The binder covered a largely helical surface of its target, a hydrophobic patch bordered by acidic side chains and by a loop with exposed backbone. The target came from the N-terminal half of a putative type IIS restriction/modification enzyme of Methanoregula sp., and the binder was a 65-residue, three-helix minibinder. Every structure and binding outcome described here was computed, not measured.

Target sequence: MPAYIVLKNFPIRTINFSDPADKARHDTMVALVERMLALHRQRADVKTDHEKNLVERQIEATDKQIDALVYELYDLTEEEIRIVEEAGK

Starting binder: SSSKEETAYEFFEVAVAFAKLAPSRGTKYKLLAAIILRALMKEAKEEGNEELYKAAEELLKELLE

Here is the predicted structure of the unmutated complex.
Amino acid sequence: MPAYIVLKNFPIRTINFSDPADKARHDTMVALVERMLALHRQRADVKTDHEKNLVERQIEATDKQIDALVYELYDLTEEEIRIVEEAGK
Amino acid sequence: SSSKEETAYEFFEVAVAFAKLAPSRGTKYKLLAAIILRALMKEAKEEGNEELYKAAEELLKELLE
Repeated sequence: MPAYIVLKNFPIRTINFSDPADKARHDTMVALVERMLALHRQRADVKTDHEKNLVERQIEATDKQIDALVYELYDLTEEEIRIVEEAGK
Repeated sequence: SSSKEETAYEFFEVAVAFAKLAPSRGTKYKLLAAIILRALMKEAKEEGNEELYKAAEELLKELLE
């Protein structure tokens, strides 16, 4: 089943921007996204396999941080997390 | 505009960034963008923000194509 079809049926909570915890998660998300964009620019410019591998490891670490933050921010269930992670493979 | 509205538009930009990452990082980033966009549409409807609702809906339709 296409992941988009399954995702359309998720009950998605609304972010409570008045909640200090949700605001902090939002600010962290913005920073992680900016970092991910910068890493992708770096990857496009690196010349050696060693440099590429280092950037790829940093991308993977940042990717996991983004995943965790999205799961917390939208209160995803274990099943919903599994669907998102399956799509990432 | 309020700090709540500013935060909503910042999340829209996050969704745009995730959509840009999807070609190089895979379909997962399309799903992450879709999650954000659906939440933004719900909030925009509750707040009466037609501009944000339409922008989020349009990007979501593009992602689902």

Helices 1 and 2 of the binder supplied nearly all of the interface. Each candidate was made from, and compared with, the current lead, initially the starting binder.

## Candidate 1: E10P

With E10P in helix 1, the candidate ranked lower and was set aside. Glu10 had hydrogen-bonded to target His26, and proline still did so through backbone, but binder Thr7 lost its contact with that histidine. Proline may have distorted this turn of the helix.

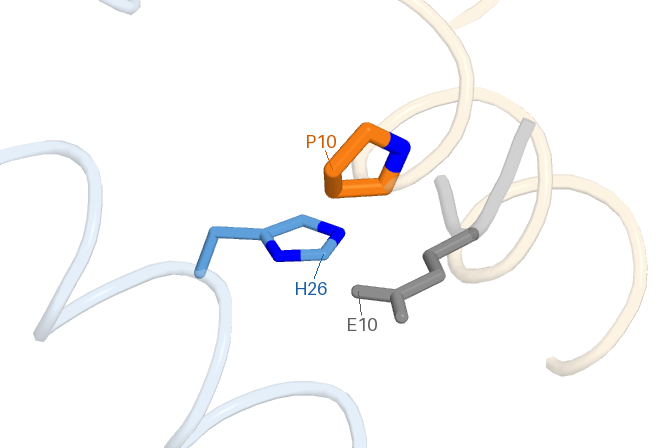
E10P beside target His26, with the old side chain in gray, the new one in orange and the target in blue. Here and below, any dashes link polar atoms that lie close in one sampled model; some don't hold up in repeat predictions, and the text doesn't count them.

## Candidate 2: A8G

A8G, also in helix 1, left predicted binding about the same and was not kept. Neither alanine nor glycine touched the target consistently, and the small contact shifts in the other helices brought no net benefit.

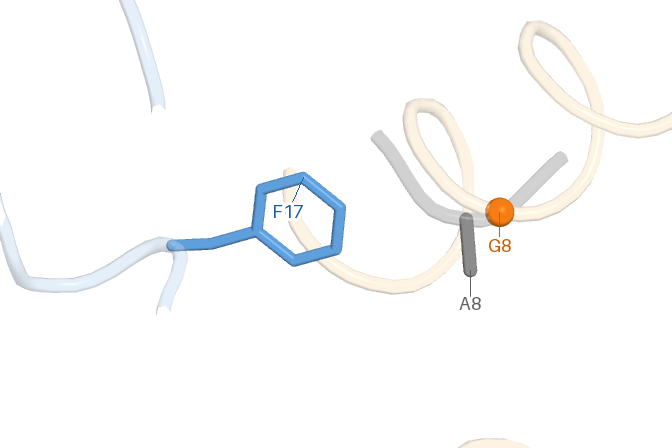
A8G shown with target Phe17.

## Candidate 3: K28L

The helix 2 edit K28L was predicted to destabilize the complex greatly and was discarded. Lys28 had formed salt bridges with target Asp63 and Asp67 while lying against Val84 and Gly88. With leucine, the binder could not be placed reliably, suggesting that this acidic patch needed a positively charged partner.

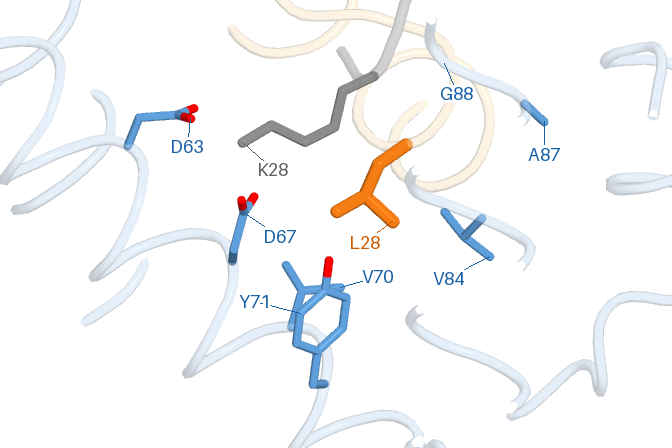
K28L among target Asp63, Asp67, Val84 and Gly88.

## Candidate 4: A39S

A39S in helix 2 gave a better predicted binder, which became the current lead. Serine kept alanine's contact with target Tyr74 and added a hydrogen bond to the backbone of target Arg13, while binder Ile35 gained contact with target Phe10. The hydroxyl probably satisfied a polar group on the loop while adding little bulk.

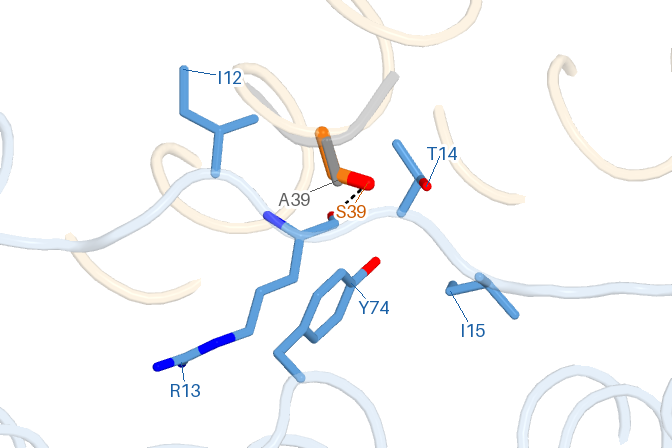
A39S with target Ile12 through Ile15 and Tyr74.

## Candidate 5: I35Q

The candidate carrying I35Q ranked far lower and was dropped. Ile35, in the middle of helix 2, had rested against target Phe10 and Tyr74, whereas glutamine yielded no dependable model of the complex. Burying a polar amide against these aromatic rings was probably costly.

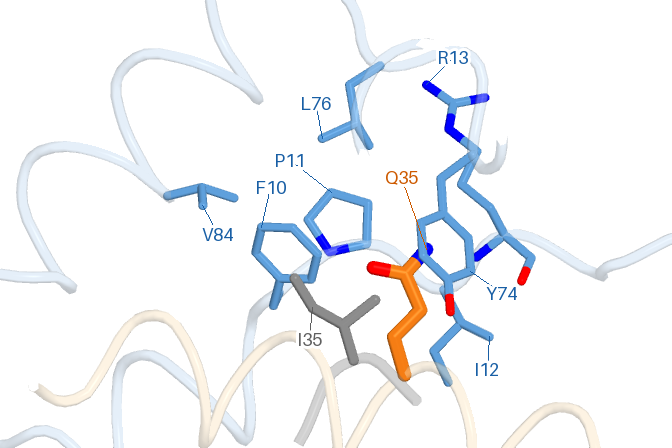
I35Q near target Phe10, Ile12, Tyr74 and Leu76.

## Candidate 6: I36V

With I36V in helix 2, the design was predicted to bind more tightly, and the edit joined A39S in the current lead. Both side chains contacted target Tyr74, but binder Phe18 now also reached target Val70. Trimming one carbon may have let the helices settle closer to the hydrophobic patch.

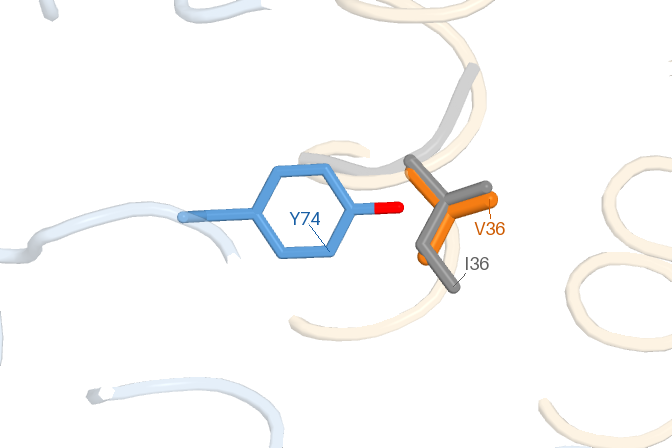
I36V next to target Tyr74.

## Candidate 7: S39M

S39M was expected to make a much weaker binder, so serine stayed. Methionine touched target Ile12 and Ile15 as well as Tyr74, but gave up the hydrogen bond to the Arg13 backbone, and binder Phe18 lost target Val70. Together with the alanine result, this suggested a tight site where a small polar group was worth more than added hydrophobic contact.

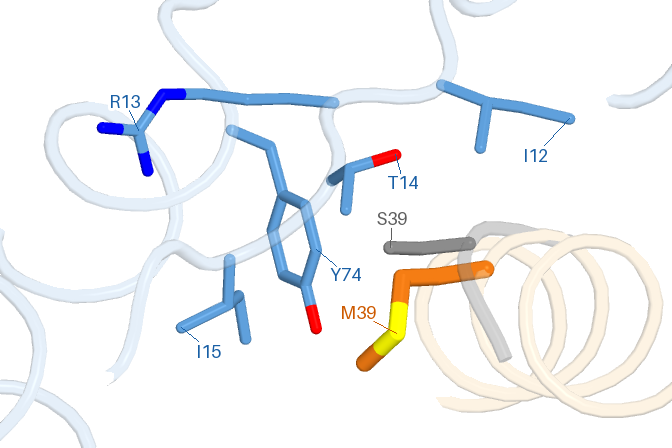
S39M with target Ile12, Arg13, Ile15 and Tyr74.

## Candidate 8: L64E

Near the end of helix 3, L64E made no clear difference to the ranking and was not adopted. Glutamate lay against target Tyr4 as leucine had, and an added backbone hydrogen bond with that residue brought no evident advantage.

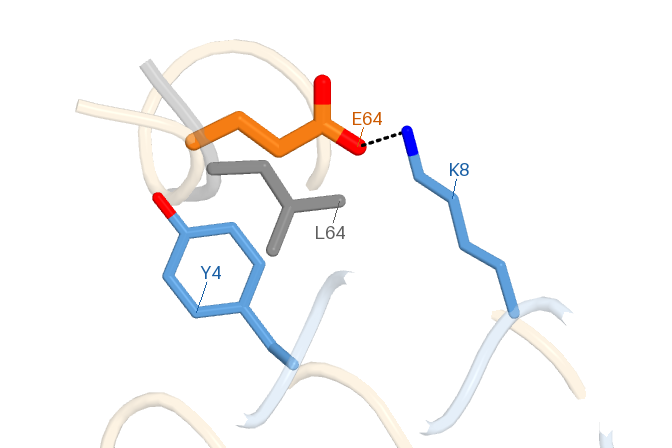
L64E alongside target Tyr4 and Lys8.

## Candidate 9: L32A

L32A in helix 2 produced a far poorer predicted binder and was rejected. Leu32 had covered target Val70, and with alanine the binding arrangement became uncertain. The shorter side chain likely left a cavity in the hydrophobic center of the interface.

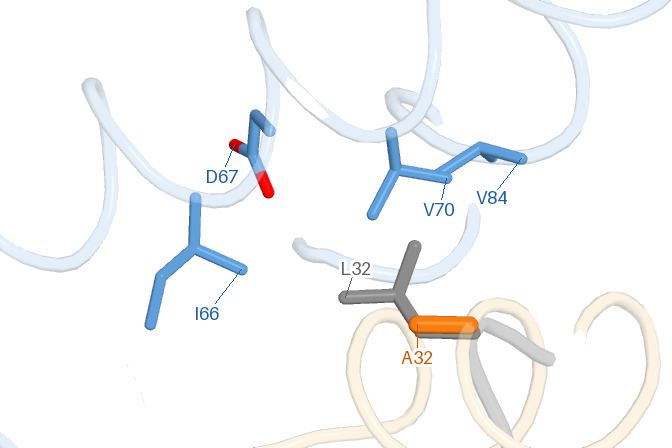
L32A superimposed on the earlier design's pose, with target Ile66, Asp67, Val70 and Val84.

## Candidate 10: A34I

After A34I in helix 2, the candidate ranked level with the current lead, which was retained. Ala34 had only grazed target Leu7, and isoleucine found no consistent contact despite its greater size.

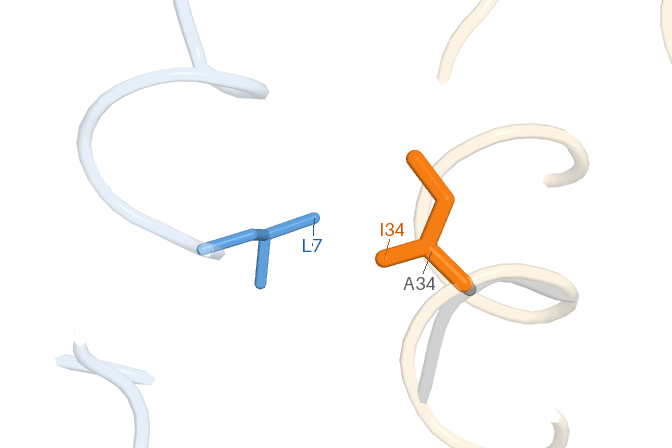
A34I shown with target Leu7.

## Candidate 11: T7L

T7L in helix 1 was predicted to stabilize the complex and was carried forward with A39S and I36V. Leucine preserved threonine's contacts with target Phe17 and His26, reached target Lys23, and added a backbone hydrogen bond with His26. Binder Phe11 also picked up target Val30. The longer nonpolar side chain plausibly filled this site better, and leucine generally suits a helix better than threonine does.

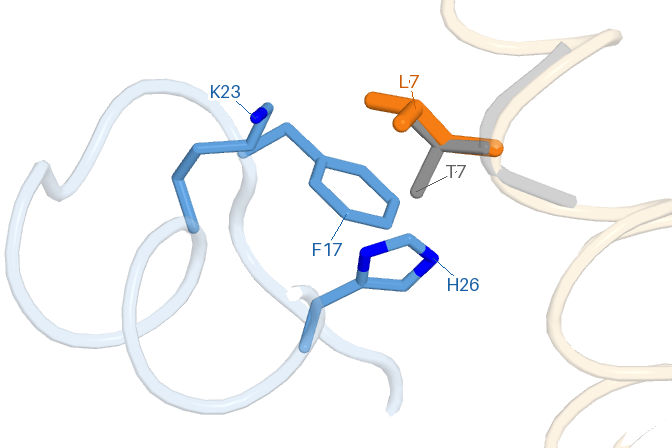
T7L among target Phe17, Lys23 and His26.

## Candidate 12: A34I

Applied to the updated lead, A34I again left predicted binding essentially unchanged and was not kept. Alanine had no steady partner here, and isoleucine merely brushed target Tyr4. Contacts shifted at binder Leu31 and Ile35, but position 34 itself appeared peripheral.

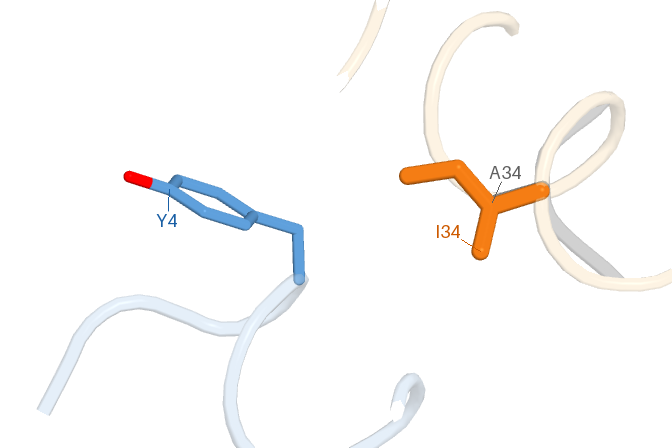
A34I shown with target Tyr4.

## Candidate 13: L7I

The L7I candidate was predicted to bind more weakly, and leucine remained. Isoleucine still met target Phe17, Lys23 and His26, but the backbone hydrogen bond with His26 disappeared, as did the contact between binder Phe11 and target Val30. Both had arrived with T7L. Isoleucine, like threonine, branches next to the backbone, so shape probably mattered here beyond hydrophobicity alone.

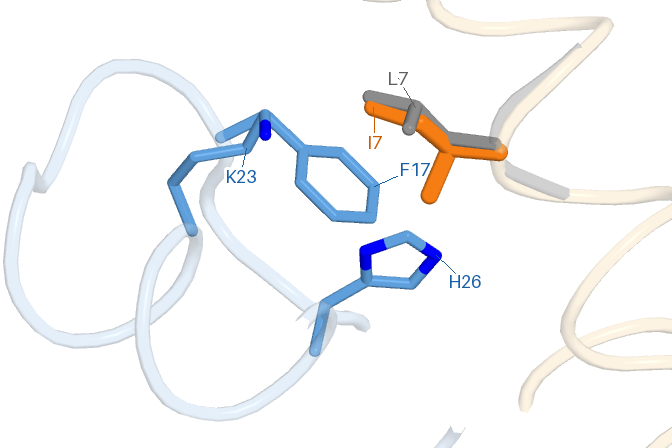
L7I among target Phe17, Lys23 and His26.

## Candidate 14: L64E

Repeated on the current lead, L64E ranked about the same and was passed over. Either side chain rested on target Tyr4, this time without a hydrogen bond, consistent with a tolerant position at the rim.

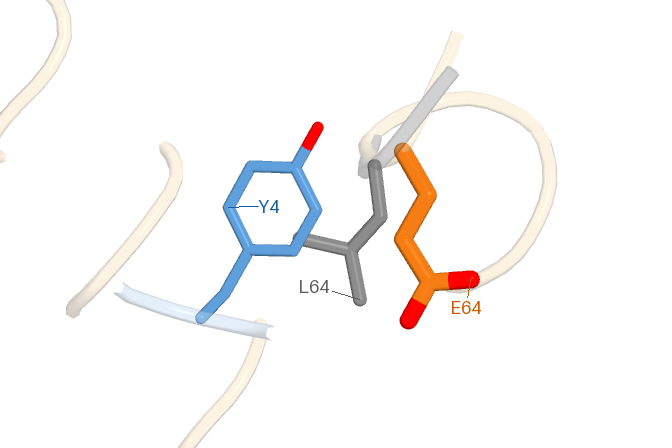
L64E beside target Tyr4.

## Candidate 15: S3E

S3E, in the binder's N-terminal loop, was expected to bind about as well as the current lead and did not replace it. Neither residue held a contact with the target, so the new charge probably faced solvent.

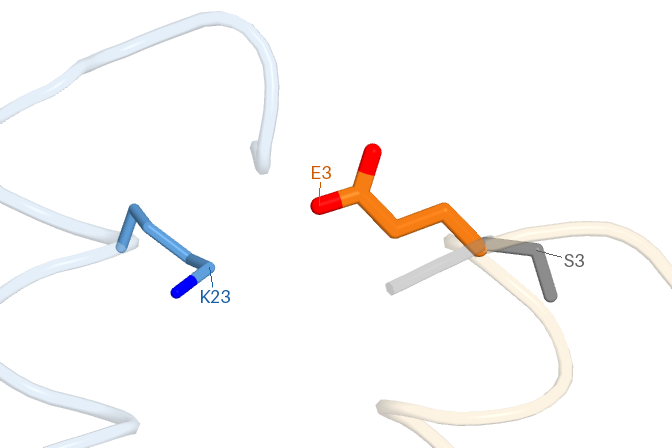
S3E shown with target Lys23.

## Candidate 16: K42M

K42M in helix 2 was neither a better nor a poorer predicted binder, and lysine was retained. Lys42 had hydrogen-bonded to the backbone of target Ile12 and touched Thr14. Methionine lay against both residues, and this packing may have offset the lost bond.

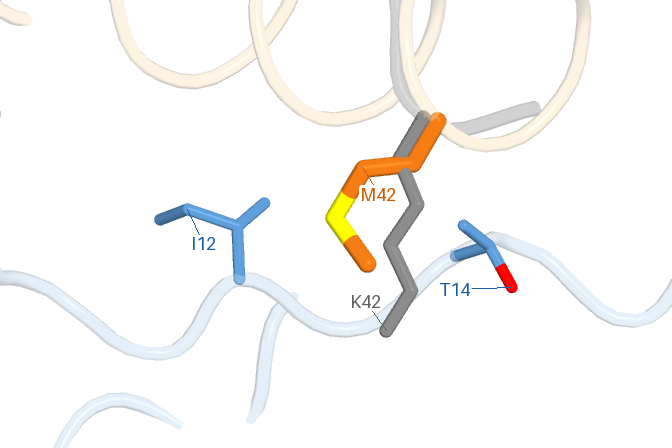
K42M with target Ile12 and Thr14.

## The final design and the target's preferences

The best design was candidate 11, carrying T7L+I36V+A39S. It ranked far higher than the starting binder, and its interface was predicted with confidence.

Final binder: SSSKEELAYEFFEVAVAFAKLAPSRGTKYKLLAAIVLRSLMKEAKEEGNEELYKAAEELLKELLE

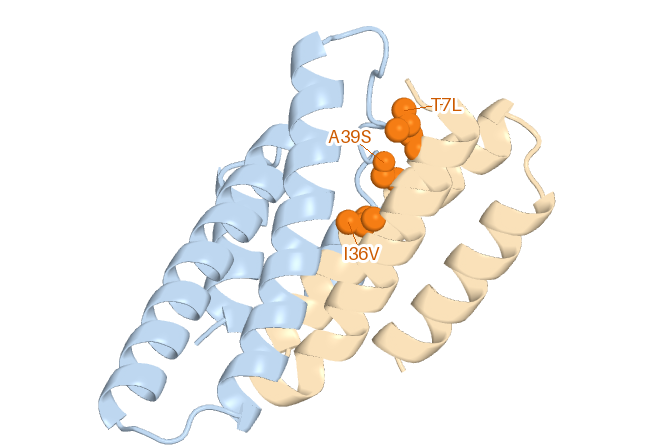
The final complex, with the target in pale blue, the binder in pale orange and the side chains changed by T7L+I36V+A39S as orange spheres.

The predictions favored a hydrophobic center with specific polar partners at its borders. On binder helix 2, that meant substantial nonpolar side chains at Leu32 and Ile35 and the smaller valine at 36, together covering target Val70 and Tyr74. At the borders, it meant a positive Lys28 facing target Asp63 and Asp67, and a small, hydrogen-bonding Ser39 against the loop backbone. On helix 1, leucine was preferred at position 7. Binder Phe11, Val14, Phe18 and Leu21 extended the hydrophobic face, and Arg38 bonded to the target's backbone, although these positions were never varied.

The edits tried at binder positions 3, 8, 34, 42 and 64 made little difference. The predictions disfavored proline at 10 and beta-branched residues at 7, and weighed most heavily against replacing the charge at 28 with leucine, truncating 32, making 35 polar or placing a bulky side chain at 39.